# A minibinder against glycerol-3-phosphate cytidylyltransferase

The starting design is an 87-residue helical minibinder that rests mainly through its first helix on the target, a bacterial glycerol-3-phosphate cytidylyltransferase. All structures and outcomes here are computed predictions, untested by experiment.

Target sequence: MKRVLTYGTFDLLHIGHINLLRRAKELGDYLIVGLSTDSFNEIKKKESYHSFENRKVILESIKFVDKVIPENTWEQKVEDVQKLKIDLFVMGDDWKGHFDFLKEYCEVIYLPRTKGVSTTKIKTDIDEK

Starting binder: SEEEEKLFAQLLGAMFVAKSLIKKVYNKNKNDKKLAKKLKKEYDEVSKLQSKYESDVKDKGEVDIAEMKKVIKDLEKQIKELKKELQ

Modelled complex:
């Protein structure tokens, strides 16, 4: 069984999120999503529209998401990869190179982003209309 | 900023890897007192640096990008050297 891990906030889901999650699942058999908690987002100076609990419920409703775990800290990724016996670590290519330290423990893959879609753009477009 | 976030995640990850490798080299070479003392110093230095950056982000909300890039490069060099010790 090939275990896949990815991280994100996954707020205001759009086709870009779905493409990333689908492609990550297709690379393996079991997809685990590390979901940023509200307190961790605060530390990162980020805001989300939906609470952690709501984002978790929405993610768990997605067909190709097998498990959701909380992301509380910057450093938990190495522990998660080891503890969950991850084979593939997957992120969008805007992160290219930044998780190469995980190559000590698993394969690391950066996937191209869906062009023209982001939670920030959606929020901006709504405010301008 | 996004660059600060990405570099900080990379920095902490590299520190974790360096500390893990130091432990492995230490355990493999317990009989070498000189190496063991050096490795303990290196482990303590990485731990102090980690605490400093974690405190700076928590208290100040920012960290020097150029400094993080330099520390990341130094850690990557240290990791390569530690891997050679495990061969």
């Amino acid at each position: 069984m090939k275990r896949v891990l990815t991280y994100g906030t996954f707020d205001l889901l759009h086709i870009g999120h779905i493409n990333l999650l689908r492609r990550a699942k297709e690379l393996g058999d079991y997809l685990i999503v590390g979901l940023s908690t509200d307190s961790f987002n605060e530390i990162k100076k980020k805001e989300s529209y939906h609470s952690f609990e709501n984002r978790k419920v929405i993610l768990e409703s997605i067909k190709f998401v097998d498990k959701v775990i909380p992301e509380n800290t910057w450093e938990q990724k190495v522990e998660d990869v080891q503890k969950l016996k991850i084979d593939l670590f997957v992120m969008g290519d805007d992160w290219k190179g930044h998780f190469d330290f995980l190559k000590e423990y698993c394969e690391v893959i950066y996937l191209p982003r869906t062009k023209g879609v982001s939670t920030t753009k959606i929020k901006t477009d709504i405010d301008e209309k | 900023s996004e660059e600060e976030e990405k570099l900080f995640a990379q920095l902490l990850g590299a520190m974790f890897v360096a500390k893990s490798l130091i432990k492995k080299v230490y355990n493999k070479n317990k009989n070498d007192k000189k190496l063991a003392k050096k490795l303990k110093k290196e482990y303590d230095e990485v731990s102090k640096l980690q605490s400093k950056y974690e405190s700076d982000v928590k208290d100040k909300g920012e960290v020097d990008i150029a400094e993080m890039k330099k520390v990341i490069k130094d850690l990557e060099k240290q990791i390569k050297e530690l891997k050679k010790e495990l061969q």

Helix 1 lies across target W74, W95, H98 and F101. Helix 2 brings binder E54 near target E75, and helix 3 pairs binder K83 with target E104. Each trial changes binder residues in the baseline, the best design so far.

## Along helix 1, with a contact from helix 3

Problem 1. Binder V17 touches target F101 and Y105, while binder K83 forms a salt bridge with target E104. Does V17→Y/K83→Y hold the target as well as before?

Solution. No, its predicted hold is far weaker, and no reliable pose emerges. Crowding or the lost charge pair could be responsible.

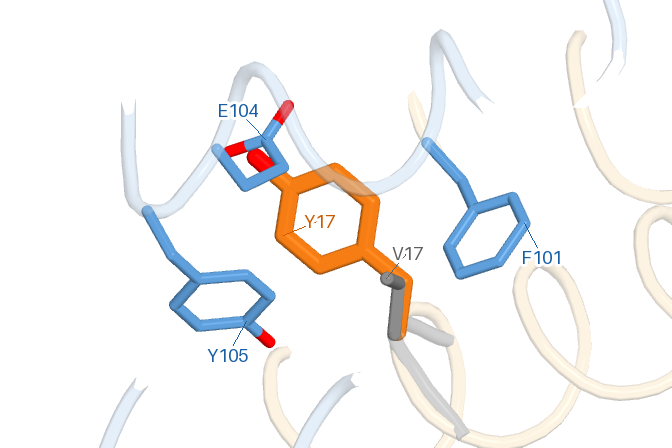
V17→Y overlaid on the baseline pose, with the old side chain gray, the new one orange, and target F101, E104 and Y105 blue. These views use one predicted model apiece and draw its polar contacts as dashes; the text follows the consensus of the predictions, so the two can differ.

Problem 2. Binder K6 hydrogen-bonds to the target's D94 backbone and lies against its W95 and H98; binder G13 grazes target F101. Would K6→E/G13→F be preferred over the baseline?

Solution. No, the baseline is predicted to bind far better. The variant has no dependable pose, and this trial cannot separate the two changes.

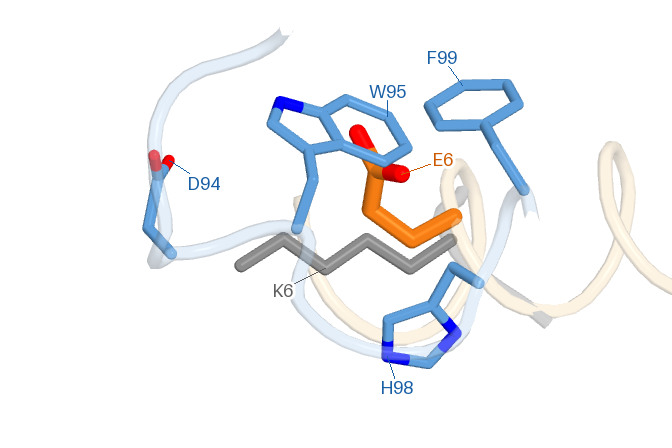
K6→E overlaid on the baseline pose beside target D94, W95, H98 and F99.

Problem 3. Binder G13, lacking a side chain, only brushes target F101. How does G13→M stack up against the baseline?

Solution. It falls far behind in predicted binding, with no convincing placement. Glycine may let the helix approach more closely than methionine allows.

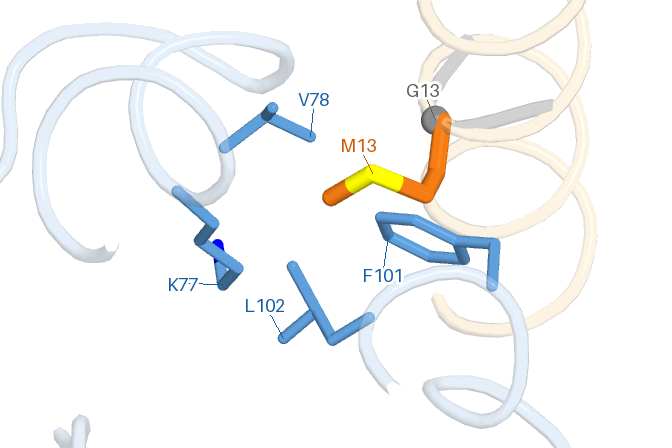
G13→M overlaid on the baseline pose near target V78, F101 and L102.

Problem 4. Binder E5 forms salt bridges with target K44 and K46 and touches target W74 and W95. What happens to binding with E5→Q?

Solution. Predicted binding decreases. Glutamine contacts only target K44, hydrogen-bonding to its backbone. Its shape resembles glutamate's, so the missing charge probably matters.

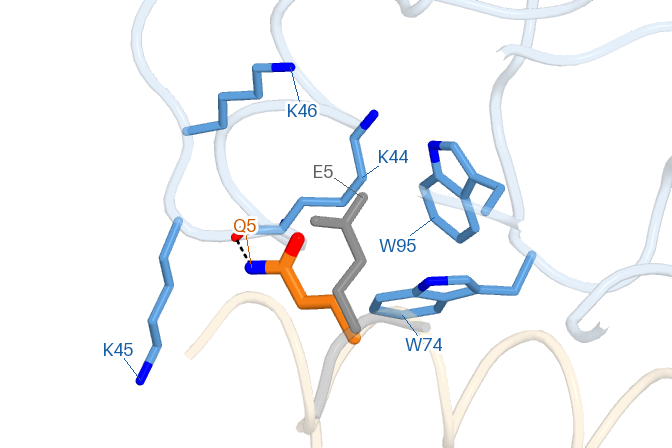
E5→Q with target K44, K46, W74 and W95.

Problem 5. Suppose only improvements are worth making. Does K6→N, replacing the lysine against target D94, W95 and H98, qualify?

Solution. It does not: predicted binding drops sharply and the pose is uncertain. Asparagine, like glutamate, may lack the reach and charge to span the rings and meet the backbone.

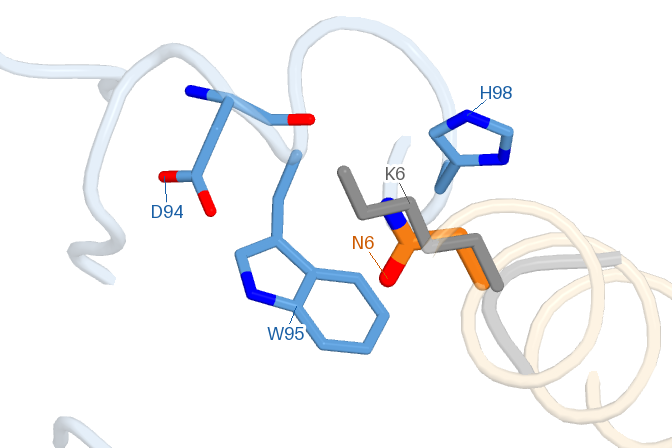
K6→N overlaid on the baseline pose beside target D94, W95 and H98.

Problem 6. Binder G13 skims target F101. How does G13→F alone alter recognition of the target?

Solution. Predicted recognition worsens greatly, leaving no trustworthy pose. Phenylalanine is harmful even with binder K6 intact, probably through crowding.

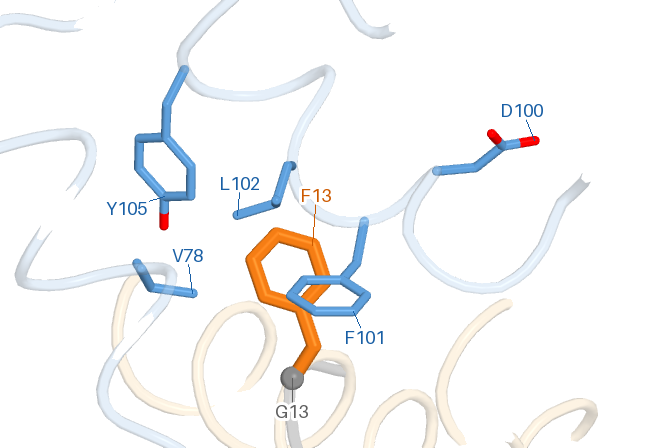
G13→F overlaid on the baseline pose near target V78, F101 and Y105.

Problem 7. G13→T puts a modest side chain where glycine just reaches target F101. Does this variant hold on as well as the baseline?

Solution. No, it is predicted to hold far less well and finds no reliable placement. Even threonine seems too large, though its β-branching may also strain the helix.

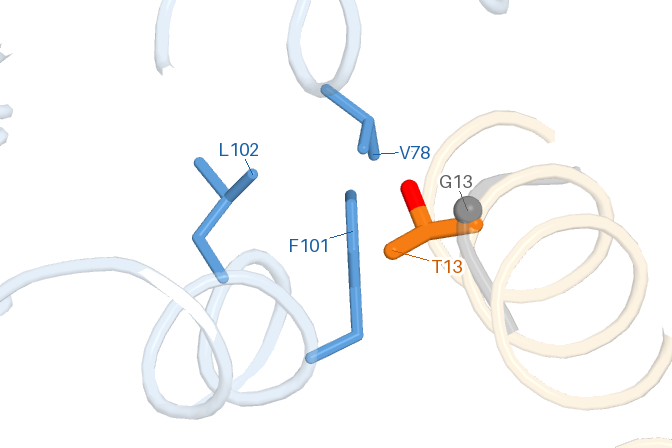
G13→T overlaid on the baseline pose near target V78, F101 and L102.

## Around target W74

Problem 8. Binder F8, on helix 1, leans on target W74. Would F8→L be preferred?

Solution. Yes, it is predicted to bind better and becomes the baseline. Leucine keeps that contact, and binder A9 now meets target F99. The smaller side chain may let the helix settle more snugly.

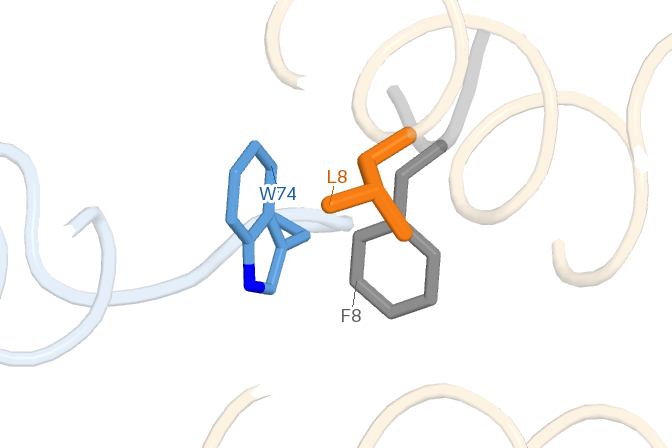
F8→L beside target W74.

Problem 9. Further along helix 1, binder F12's position holds leucine against target W74, and binder F16 touches target E75, V78 and E79. How does L12→F/F16→E compare with the baseline?

Solution. It comes out ahead in predicted binding, and both changes carry forward. Binder F12 covers target W74 and E75; binder E16 touches target V78 and, despite their like charges, E75. Target W74 gains binder V57 but loses binder E5 and A9, and the bridge to target K44 disappears. The broader ring may help, but neither change is tested alone.

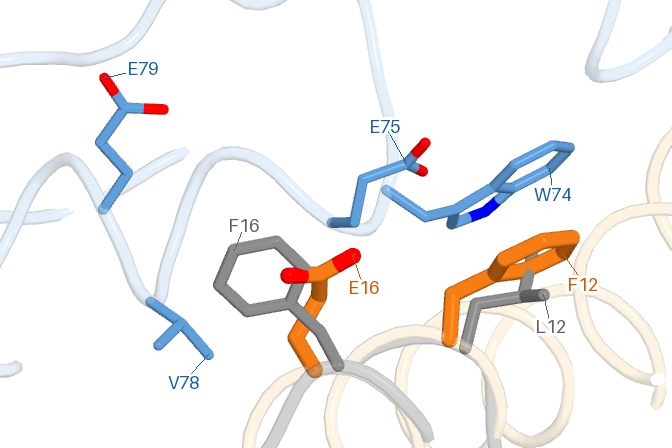
L12→F/F16→E with target W74, E75, V78 and E79.

## Facing target F101 and W95

Problem 10. Binder G13 now lightly touches target V78 and F101. What does G13→R do to recognition?

Solution. Modelled recognition becomes far worse. Arginine reaches target F101, but the binder shifts, its A9 leaving target F99 and its Q10 leaving target H98. The long side chain probably levers the helix out of place.

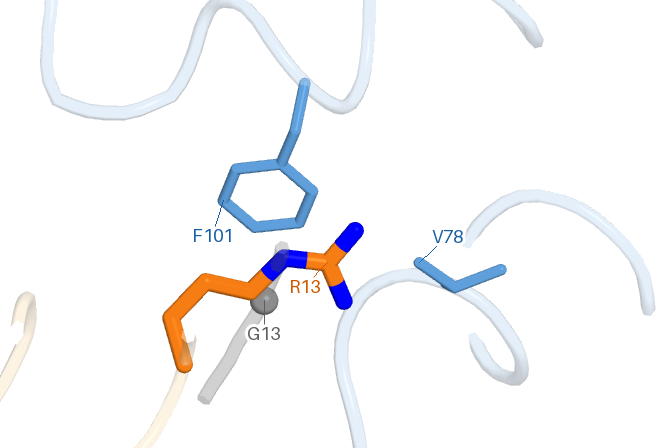
G13→R with target V78 and F101.

Problem 11. Binder A9 sits against target F99, and binder G13 grazes target V78 and F101. Does A9→M/G13→I qualify as an improvement?

Solution. No, predicted binding falls steeply. Methionine touches target W74, W95, H98 and F99, and isoleucine meets target F101. Yet the pose shifts and binder Q10 loses its hydrogen bond to target H98. Crowding at position 13 would fit earlier trials; methionine's own effect is unknown.

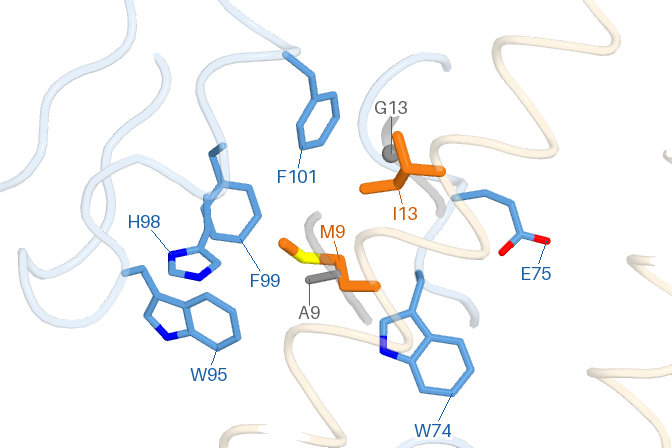
A9→M/G13→I with target W74, W95, H98, F99 and F101.

Problem 12. Binder V17 rests on target F101. How does V17→R alter recognition?

Solution. Predicted recognition is much poorer. Arginine still touches that ring, but packing is lost between binder Q10 and target H98, and between binder K83 and target E104. This aromatic patch likely prefers a compact, nonpolar neighbor.

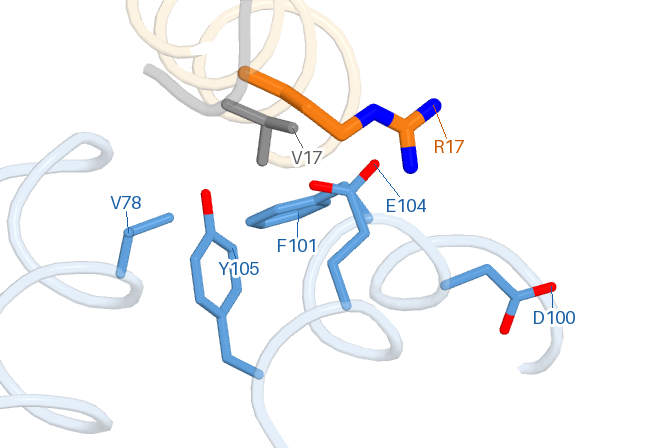
V17→R near target F101, E104 and Y105.

Problem 13. Binder E5 pairs with target K46 and touches target W95. Does E5→W hold on as well as before?

Solution. No, its computed hold is far weaker. Tryptophan contacts target K44, W74 and W95, but the salt bridge is gone and binder E2 approaches the like-charged target D94. Extra packing apparently cannot replace the charge pair.

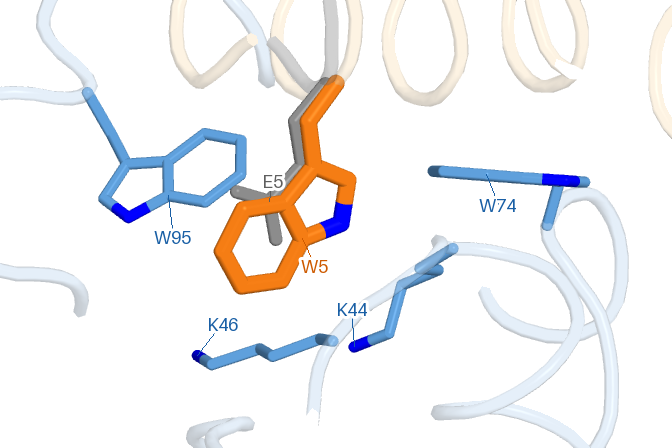
E5→W with target K44, K46, W74 and W95.

## Around target E75

Problem 14. Binder E54, on helix 2, lies near the similarly negative target E75. Would E54→H be preferred over the baseline?

Solution. Yes, it is predicted to bind better and is carried forward. Histidine hydrogen-bonds to target E75 and lies against target W74, plausibly turning a repulsion into an attraction.

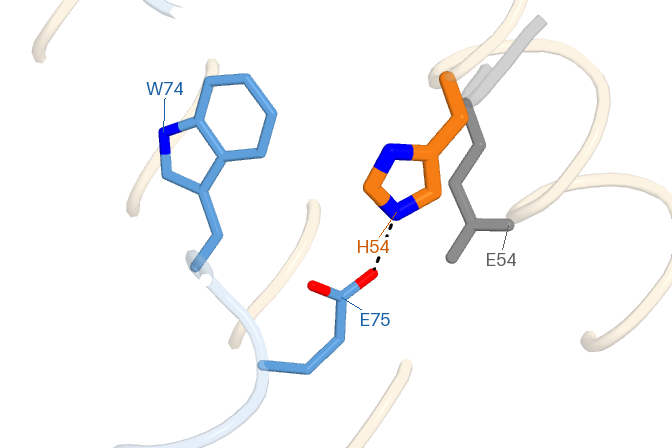
E54→H with target W74 and E75.

Problem 15. Binder E16 touches target V78 and the like-charged E75. Where does E16→R stand against the baseline?

Solution. Predicted binding is roughly level, so the baseline stays. Arginine keeps both contacts and adds a salt bridge to target E79, while binder Q50 loses its hydrogen bond and packing with target E75. These effects may cancel.

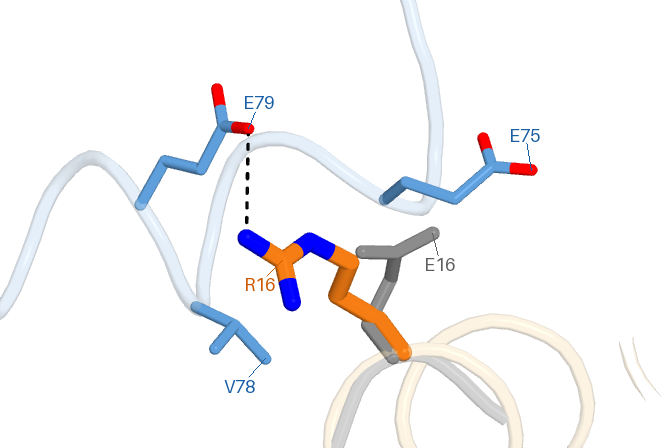
E16→R with target E75, V78 and E79.

Problem 16. E16→S shortens the side chain lying against target E75 and V78. What happens to binding?

Solution. Predicted binding stays put, and the baseline remains. Serine touches only target V78, and binder Q50 again parts from target E75. With acidic, basic and small polar residues faring alike, position 16 seems tolerant.

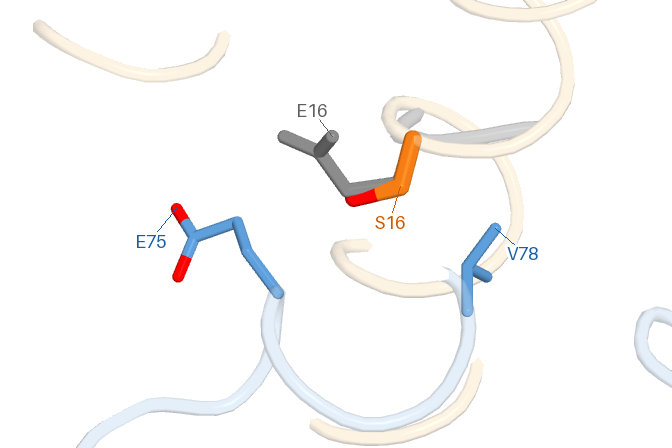
E16→S with target E75 and V78.

## Beside target K46

Problem 17. Binder E5 bridges to target K46 and rests against target W95. If only improvements count, does E5→Y qualify?

Solution. It does not; predicted binding goes down. Tyrosine touches target W95, as binder A9 now does, but leaves target K46. As with glutamine and tryptophan, the lost charge is the likely cost.

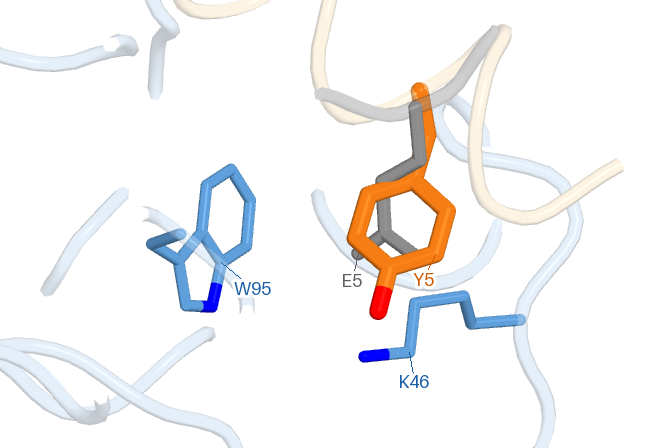
E5→Y with target K46 and W95.

## The whole interface

The best design carries F8→L/L12→F/F16→E/E54→H. It is predicted to bind far better than the start, with a confidently modelled interface.

Final binder: SEEEEKLLAQLFGAMEVAKSLIKKVYNKNKNDKKLAKKLKKEYDEVSKLQSKYHSDVKDKGEVDIAEMKKVIKDLEKQIKELKKELQ

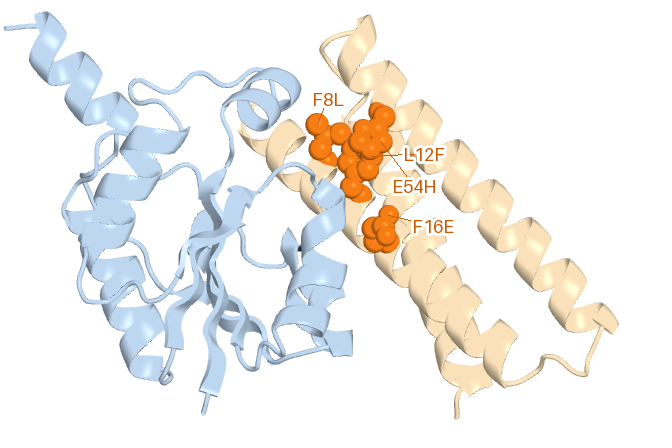
The final complex, with the target pale blue, the binder pale orange, and side chains that differ from the start as orange spheres.

The predictions favor a first helix seated close to the target's aromatic residues, with glycine at binder position 13 and compact, nonpolar valine at 17 facing target F101. They also favor an acid at binder position 5 for target K46, and lysine at 6 to reach past target W95 and H98 to the D94 backbone. Binder A9, Q10 and K83 contact target F99, H98 and E104 respectively, though none is tested alone.

Around target W74, the favored binder has leucine at 8, phenylalanine at 12 (tested only together with glutamate at 16), and histidine at 54, which also hydrogen-bonds to target E75. Binder position 16 accepts varied polar side chains. The predictions argue against adding bulk at binder position 13, placing arginine at 17, removing the charges at 5 or 6, or leaving an acid at 54.